# Nanobody edits against cytochrome b-c1 complex subunit 7

Target, cytochrome b-c1 complex subunit 7 from Solanales: MASSFSRWLVDPKKNPLAAIHMKTLSSRLRNYGLRHDDLYDPMYDLDVKEALNRLPREIVDARNQRLLRAMDLSMKHQYLPEDLQAMQTPFRNYLQEMLALVKRESAEREALGALPLYQRTLP

Starting nanobody: EVQLVESGGGLVQPGGSLTLSCAASGFISDGNAIAWYRQAPGKKRELVAFIFGKSRTAYMDSVKGRFTISRDNAKNSVYLQMNSLRAEDTAVYYCAAKSFFSDYTSWGQGTLVTVSS

Predicted starting complex, target first:
């Protein structure tokens, strides 16, 4: 289920039928200078929160600045200038590998914690 | 329509702290984004921080680590805790709110923060 922020960003109410047919996620992300990975919400996913905590500071800082710019544009009912929209890379991901690692580690801990120690089979 | 009233501004020395408040006349829900802006004399109004939902926050680089935005749903209010204040933080601070169901952004009238020796 998409987060409240994601739904707010891609609002179909203004022209829902035409917006659905004429716009893509890529176009909406470019309008606000966002990447798809920026839409993951650490409030609703502790694995995302952990992944963001592990990422290099420069990447997290850039994510935060993109979110600030998008919020400012939205508050002012504006989009990025078209030349800046063209420079955006909405699907250049930065979170997916770390998120997968966090999820794998979490599943591994649950599997180990579910077995009594004396019953484990070791190689 | 939500009406917003800022308070808590004043004169403070560098290194000091202030807490700004933004009281809303209407209900603020998880679908509302609440932001603090500031405008120094002769400069454009700039986004300082926002909160969306319960805890999704972001801060401009120059205030990160010093300012904290928070909300209190019971009091229908949003706060900006400002620590380690610097002269460049001197500005009129504005609260802004926008809901998912509205094309209208509500702005407060502003509260002056002066950081001076």
């Amino acid at each position: 289920m998409a987060s409240s922020f994601s739904r707010w960003l891609v609002d179909p109410k203004k022209n829902p039928l035409a917006a659905i047919h004429m716009k893509t996620l890529s176009s909406r992300l470019r309008n606000y200078g966002l990447r798809h990975d920026d839409l993951y919400d650490p409030m609703y996913d502790l694995d995302v929160k952990e992944a963001l905590n592990r990422l290099p500071r420069e990447i997290v800082d850039a994510r935060n600045q993109r979110l600030l710019r998008a919020m400012d544009l939205s508050m002012k009912h504006q989009y990025l200038p078209e030349d800046l929209q063209a420079m955006q890379t909405p699907f250049r991901n930065y979170l997916q590998e770390m998120l997968a690692l966090v999820k794998r580690e979490s599943a591994e801990r649950e599997a180990l914690g579910a077995l009594p120690l004396y019953q484990r089979t070791l190689p | 329509e939500v009406q917003l009233v800022e308070s808590g501004g004043g004169l403070v020395q560098p290194g000091g702290s202030l807490t700004l408040s933004c009281a809303a006349s209407g209900f603020i829900s998880d679908g509302n984004a609440i932001a603090w802006y500031r405008q120094a004399p002769g400069k454009k109004r700039e986004l300082v921080a926002f909160i969306f939902g319960k805890s999704r926050t972001a801060y401009m680089d120059s205030v990160k680590g010093r300012f904290t935005i928070s909300r209190d749903n019971a009091k229908n209010s949003v706060y900006l805790q400002m620590n380690s204040l610097r002269a460049e933080d001197t500005a009129v601070y504005y609260c802004a709110a926008k809901s998912f169901f509205s094309d209208y952004t509500s702005w407060g009238q502003g509260t002056l923060v002066t950081v001076s020796s």

The site comprised a helical stretch of the target from Asn64 to Lys76, the adjoining His77, and a loop bearing Asp41, Met43 and Tyr44. The nanobody met it with both framework and CDR residues. Numbering is sequential along each chain and follows no antibody scheme.

All structures and binding outcomes here were predicted by computation, and none was measured. Each mutant was compared with its parent, the best design up to that point.

## Phenylalanine 50 to isoleucine, alanine 96 to proline

Binder Phe50 in CDR2 lay against target Leu67, Leu68 and Met71, while Ala96 in CDR3 grazed target Met75. With both edits applied, predicted binding went down sharply. The mutant could not be placed reliably. Lost aromatic surface or backbone strain from proline may have been responsible.

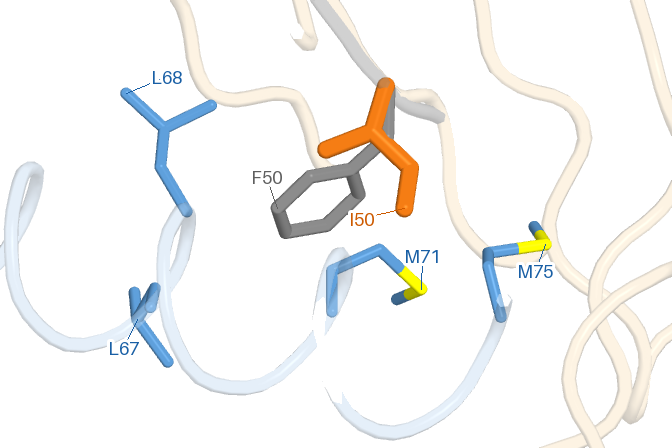
Phenylalanine 50 to isoleucine on the parent's pose, with the old side chain gray, the new one orange, and target Leu67, Leu68, Met71 and Met75 blue. These views use one predicted model apiece and draw its polar contacts as dashes; only those that persist from model to model count as bonds in the text.

## Phenylalanine 52 to arginine

Phe52 in CDR2 had no steady partner on the target. With arginine there, the modelled interaction was strongly disfavoured, and no dependable binding geometry emerged. A charge may have been poorly tolerated beside the hydrophobic patch.

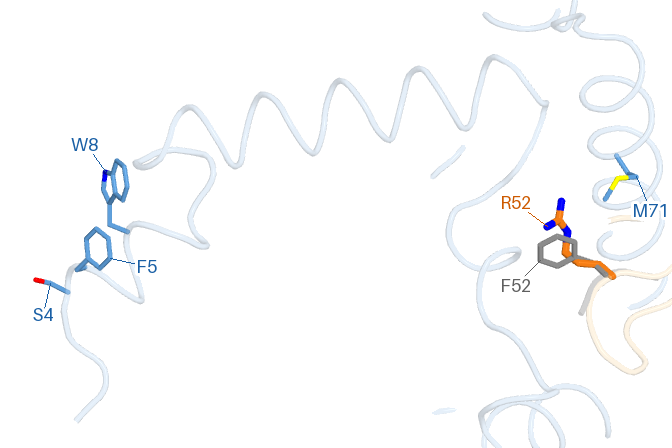
Phenylalanine 52 to arginine, with target Phe5, Trp8 and Met71.

## Serine 55 to leucine, alanine 58 to tyrosine

In CDR2, Ser55 brushed target Met43 and Ala58 rested on target Leu68. In short, the mutant was predicted to bind far worse. Its placement was uncertain, though tyrosine may have been too large for the space against the helix.

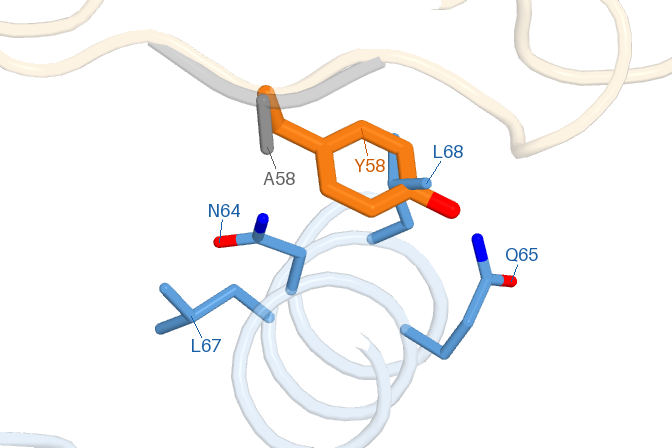
Alanine 58 to tyrosine on the parent's pose, with target Asn64, Gln65 and Leu68.

## Glycine 53 to asparagine

Gly53 in CDR2 made no consistent target contact. Asparagine, when placed in the parent, shifted predicted binding favourably and was carried forward.

Asn53 lightly touched target Met43 and Tyr44. Binder Tyr37 gained packing against target Lys76, while binder Lys98 lost it against target Ser74. Since its own contacts were faint, asparagine may have acted by restricting a loop that glycine had left flexible.

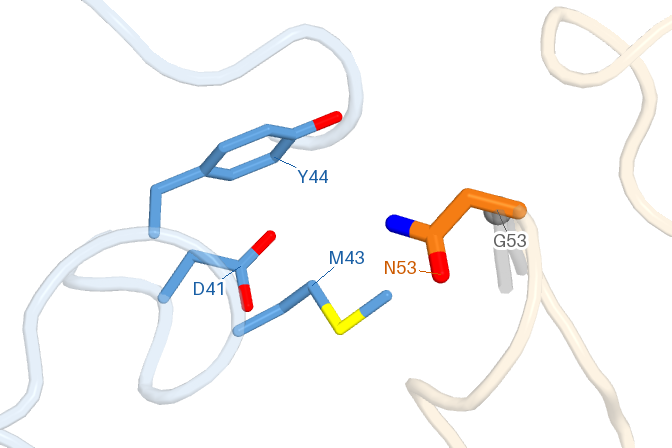
Glycine 53 to asparagine, with target Asp41, Met43 and Tyr44.

## Arginine 56 to glutamate

Arg56 in CDR2 contacted target Phe5 and Asp41, hydrogen-bonded to the backbone of target Asp38 and Tyr40, and sat near the target's like-charged Arg63. The predicted effect of glutamate was much weaker binding. The complex was left unresolved, possibly because glutamate could not donate those hydrogen bonds and was repelled by the aspartates.

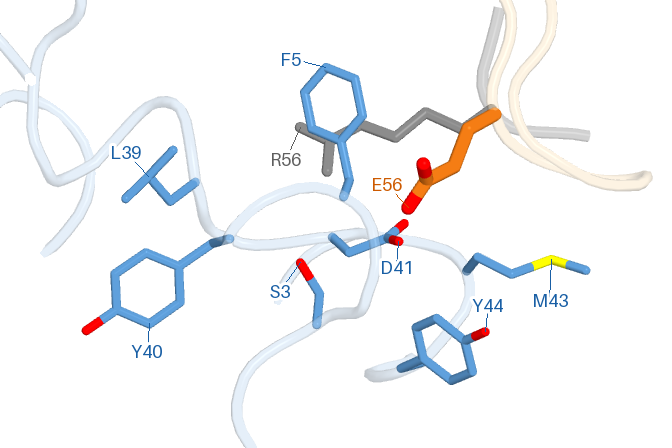
Arginine 56 to glutamate on the parent's pose, with target Phe5, Tyr40 and Asp41.

## Threonine 105 to tyrosine

Thr105 in CDR3 sat against target Met75, hydrogen-bonding to its backbone and to target His77. Introducing tyrosine greatly decreased predicted affinity and left no trustworthy pose. The longer side chain probably could not reproduce threonine's close fit.

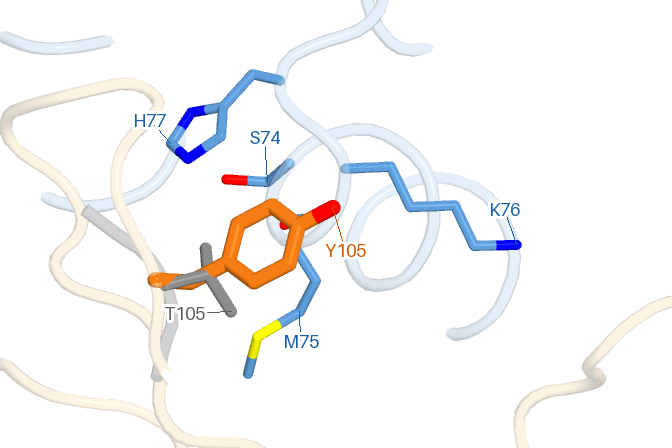
Threonine 105 to tyrosine on the parent's pose, with target Met75 and His77.

## Phenylalanine 50 to leucine, phenylalanine 52 to tyrosine

In this parent, binder Phe50 covered target Phe5, Leu67, Leu68 and Met71, and binder Phe52 met target Ser4, Phe5 and Trp8. When both were replaced, computed binding fell steeply, with no settled orientation. Both mutants lacking the ring at position 50 had fared badly, which suggested that it mattered, although neither isolated it.

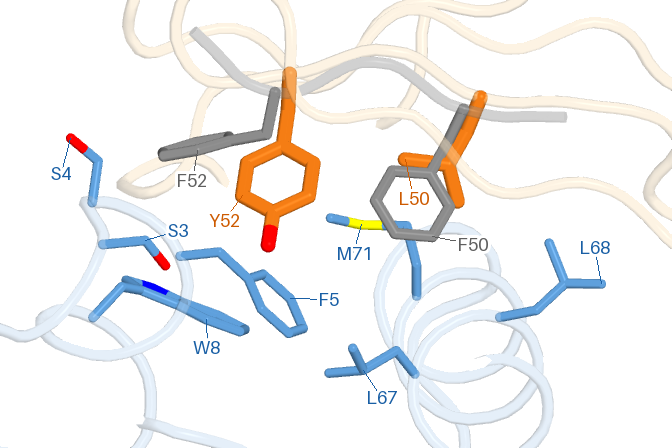
Phenylalanine 50 to leucine and phenylalanine 52 to tyrosine, with target Phe5, Trp8, Leu68 and Met71.

## Alanine 58 to asparagine, serine 99 to aspartate

Binder Ala58 contacted target Leu68, and Ser99 in CDR3 skimmed target Trp8. In this mutant the predicted interaction was favoured, and both edits were kept.

Asn58 retained the Leu68 contact and added a hydrogen bond to the backbone of target Asn64, whereas Asp99 had no steady partner. Binder Lys98 gained packing and a backbone hydrogen bond at target Ser74, and binder Phe100 reached target Met71. Binder Ala33 and Phe52 lost contacts near the target's N-terminus. The Asn58 bond was a plausible contributor, but the edits were not tested apart.

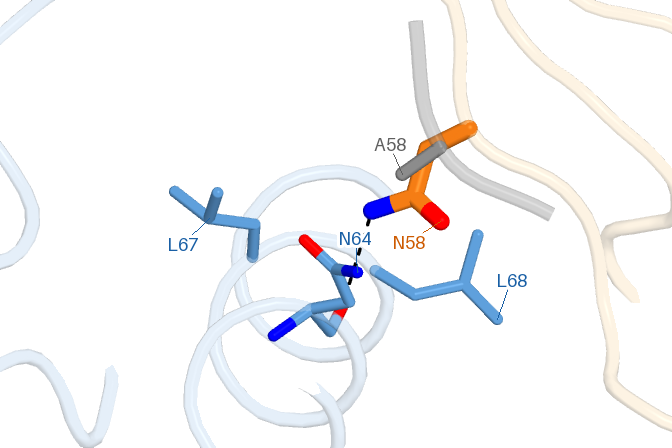
Alanine 58 to asparagine, with target Asn64, Leu67 and Leu68.

## Asparagine 53 to serine, asparagine 58 to aspartate

Binder Asn53 just reached target Tyr44, while binder Asn58 engaged target Asn64 and Leu68. The predicted result, in brief, was far worse binding, without a reliable structure. Aspartate lacks the amide donor that probably bonded to the target backbone, though serine may also have altered the loop.

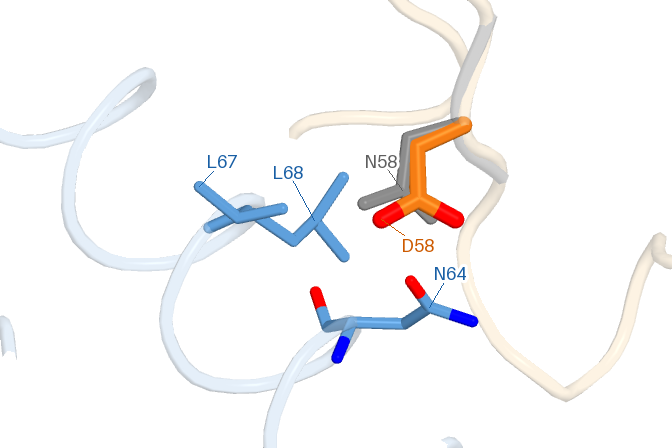
Asparagine 58 to aspartate on the parent's pose, with target Asn64 and Leu68.

## Arginine 56 to leucine, lysine 98 to leucine

Binder Arg56 now formed a salt bridge with target Asp41. Lys98 in CDR3 lay along target Ser74 and Met75, hydrogen-bonding to the Ser74 backbone and target His77. Placed in the parent, the leucines shifted modelled binding very unfavourably. No clear pose remained, perhaps because polar anchors were removed at both ends of the site.

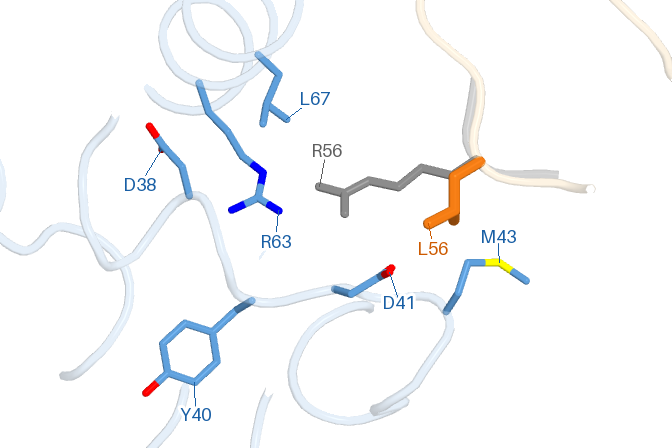
Arginine 56 to leucine on the parent's pose, with target Asp38, Asp41 and Arg63.

## Threonine 105 to glutamine

Binder Thr105 touched target Met75 and hydrogen-bonded to its backbone. The expected effect of glutamine was much weaker binding. Gln105 kept both interactions and added contact with target His77, but binder Tyr37 lost packing against target Asp72 and Lys76. The longer side chain may have nudged the framework off the helix.

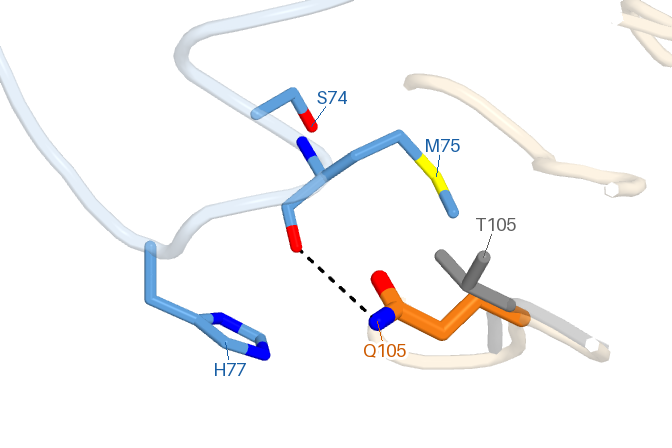
Threonine 105 to glutamine, with the parent overlaid on the mutant's pose beside target Met75 and His77.

## Tyrosine 59 to glutamate

Tyr59 in CDR2 made only glancing contact with target Leu68. Introducing glutamate sharply decreased computed affinity, and the binder's position became uncertain. So slight a contact did not explain the loss.

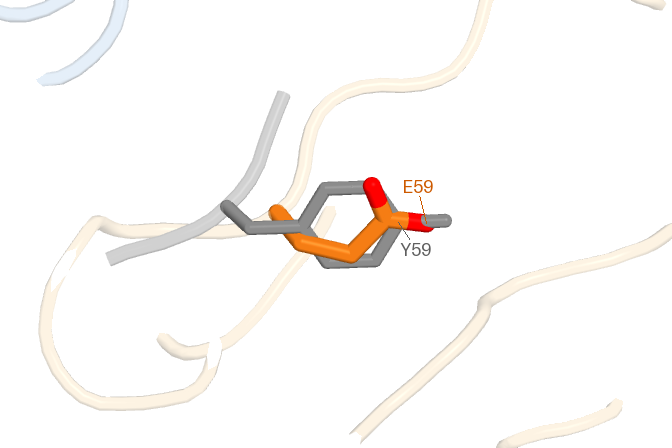
Tyrosine 59 to glutamate on the parent's pose, with no target residue near enough to draw.

## Phenylalanine 52 to isoleucine

Binder Phe52 again lacked a stable target contact in this parent. When isoleucine was substituted, predicted binding went up, and the mutant became the parent.

Ile52 settled against target Met71, while binder Lys98 lost packing against target Ser74. A compact, branched hydrocarbon apparently suited the methionine better than the larger side chains tried here.

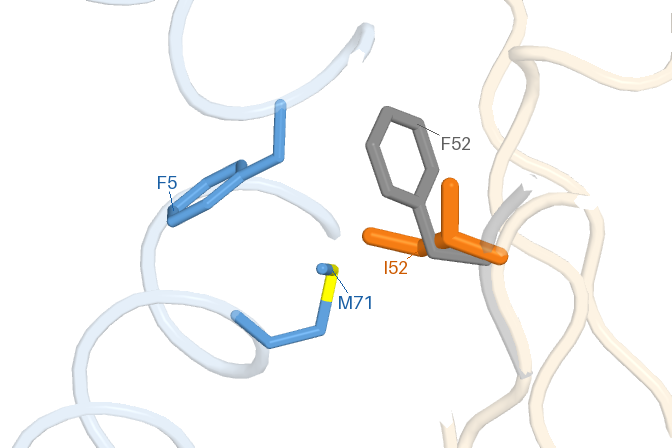
Phenylalanine 52 to isoleucine, with the parent overlaid on the mutant's pose beside target Phe5 and Met71.

## Serine 55 to arginine, threonine 105 to glutamine

Binder Ser55 grazed target Met43, and binder Thr105 held target Met75. Under these edits, the modelled interaction was heavily disfavoured.

Arg55 leaned on target Met43, and Gln105 hydrogen-bonded to target His77 and the Met75 backbone. However, binder Ile52 left target Met71, and binder Asp103 lost its backbone bond to His77. Glutamine was the likelier cause, having been harmful alone in the previous parent.

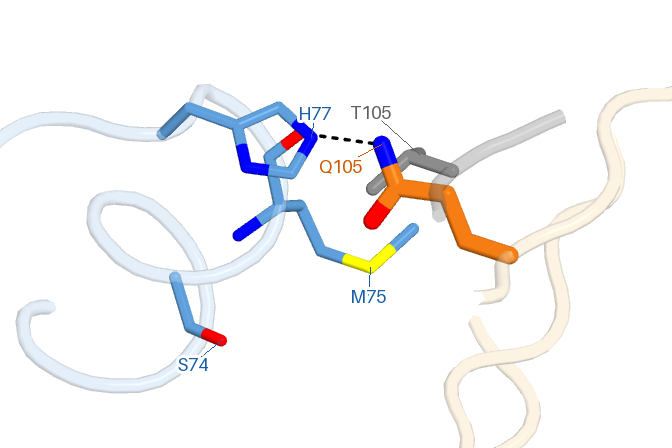
Threonine 105 to glutamine, with target Ser74, Met75 and His77.

## Aspartate 103 to glutamate

Asp103 in CDR3 hydrogen-bonded through its own backbone to target His77. Put briefly, glutamate worsened predicted binding. Glu103 scarcely reached the histidine, although binder Thr105 gained a bond to it. With charge unchanged, the extra methylene may have disturbed the loop's shape.

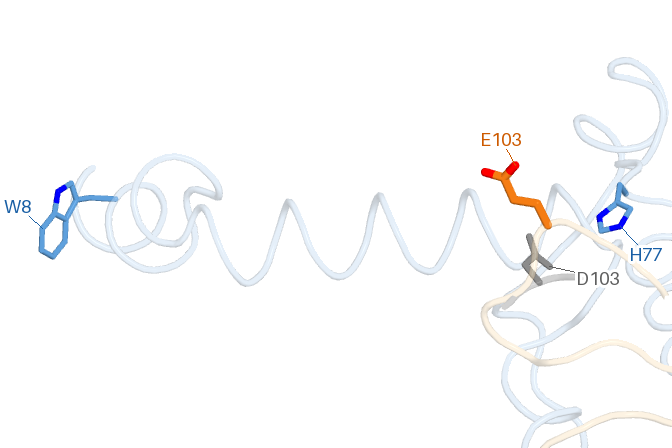
Aspartate 103 to glutamate, with target Trp8 and His77.

## Arginine 56 to asparagine

Binder Arg56 lay against target Asp41 in a salt bridge. Asparagine, placed in the parent, left predicted binding about where it was and was not adopted. Asn56 hydrogen-bonded to the same aspartate, and binder Asn53 gained packing against target Met43. A neutral donor thus seemed able to stand in for the positive charge.

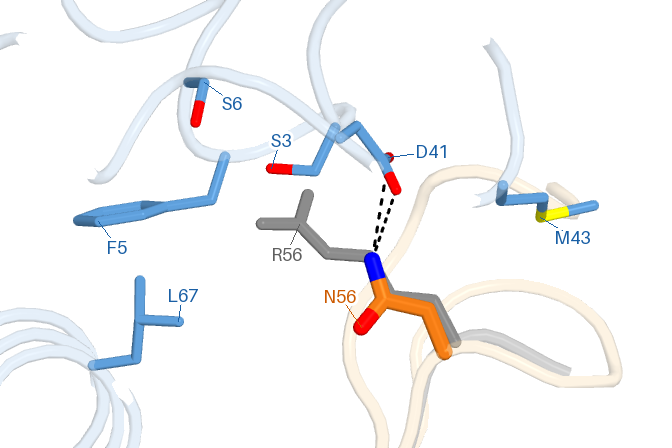
Arginine 56 to asparagine, with target Phe5, Asp41 and Met43.

## Isoleucine 34 to leucine, phenylalanine 100 to methionine

Ile34 in CDR1 brushed target Met75, and Phe100 in CDR3 rested on target Met71. The computed effect of the pair was far weaker binding.

Met100 kept its contact, while Leu34 made no steady one. Binder Lys98 lost its bond to target Ser74, and binder Thr105 its packing against target Met75. Either edit could have displaced CDR3.

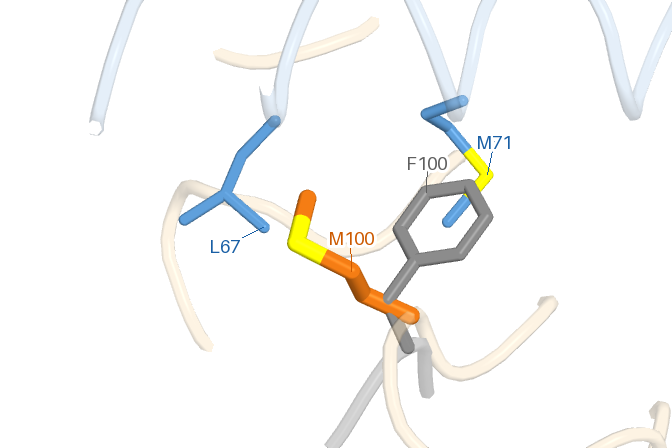
Phenylalanine 100 to methionine, with the parent overlaid on the mutant's pose beside target Leu67 and Met71.

## Glycine 31 to serine, arginine 56 to leucine

Gly31 in CDR1 had no regular partner, while binder Arg56 paired with target Asp41. Introducing these edits decreased predicted affinity.

Ser31 faintly touched target Met1, and Leu56 met target Pro42 in place of Asp41. Binder Lys98 traded its hydrogen bond to target Ser74 for packing, and binder Thr105 traded packing against target Met75 for a bond to target His77. Leaving the aspartate unpaired may have contributed.

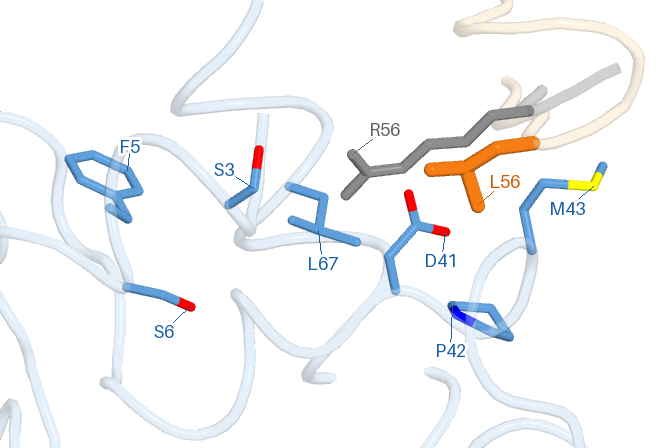
Arginine 56 to leucine, with target Asp41, Pro42 and Met43.

## Alanine 33 to methionine, arginine 56 to isoleucine

Ala33 in CDR1 contacted target Met71, and binder Arg56 bridged to target Asp41. With both edits applied, computed binding dropped far below the parent's.

Met33 still met the target methionine, but Ile56 hardly reached the aspartate, and binder Lys98 exchanged its bond to target Ser74 for packing. The lost salt bridge, crowding at position 33, or both could have been responsible.

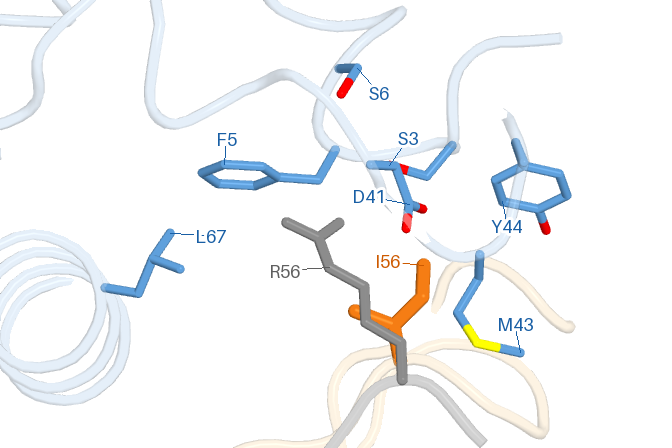
Arginine 56 to isoleucine, with target Asp41, Met43 and Tyr44.

## The final design and the target's preferences

Best design overall: EVQLVESGGGLVQPGGSLTLSCAASGFISDGNAIAWYRQAPGKKRELVAFIINKSRTNYMDSVKGRFTISRDNAKNSVYLQMNSLRAEDTAVYYCAAKDFFSDYTSWGQGTLVTVSS

It carried glycine 53 to asparagine, alanine 58 to asparagine, serine 99 to aspartate and phenylalanine 52 to isoleucine. It was predicted to bind far better than the starting nanobody, with moderate confidence in the modelled interface.

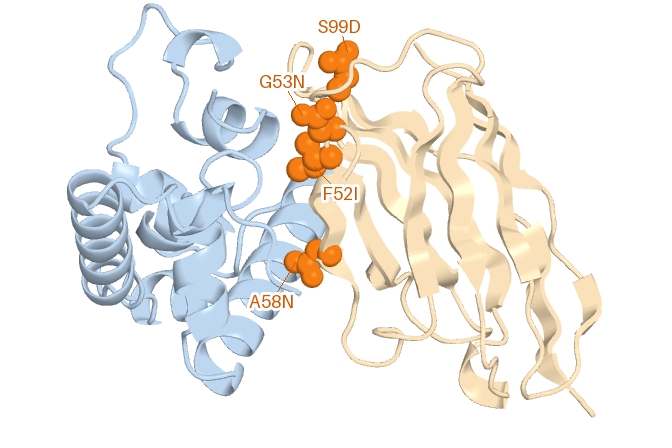
The final complex, with the target pale blue, the binder pale orange and the changed side chains as orange spheres.

The predictions favoured hydrophobic cover for target Leu68 and Met71, supplied by binder Ala33, Leu47, Phe50, Ile52 and Phe100. Framework residues added hydrogen bonds along the helix, from Tyr37 to target Asp72, Asp61 to target Gln65, and the Arg45 backbone to target Lys76.

Around this core they favoured polar side chains of the right reach. In CDR2, these were Asn53 bonding to target Tyr44, arginine or asparagine at 56 facing target Asp41, and Asn58 at the backbone of target Asn64. In CDR3, Lys98 and the short Asp103 and Thr105 held target Ser74, Met75 and His77.

Single edits argued against arginine at binder position 52, glutamate at 56, 59 or 103, and larger residues at 105. Less certainly, paired edits argued against removing the rings at 50 and 100, placing aliphatic residues at 56 or 98, or putting tyrosine or aspartate at 58.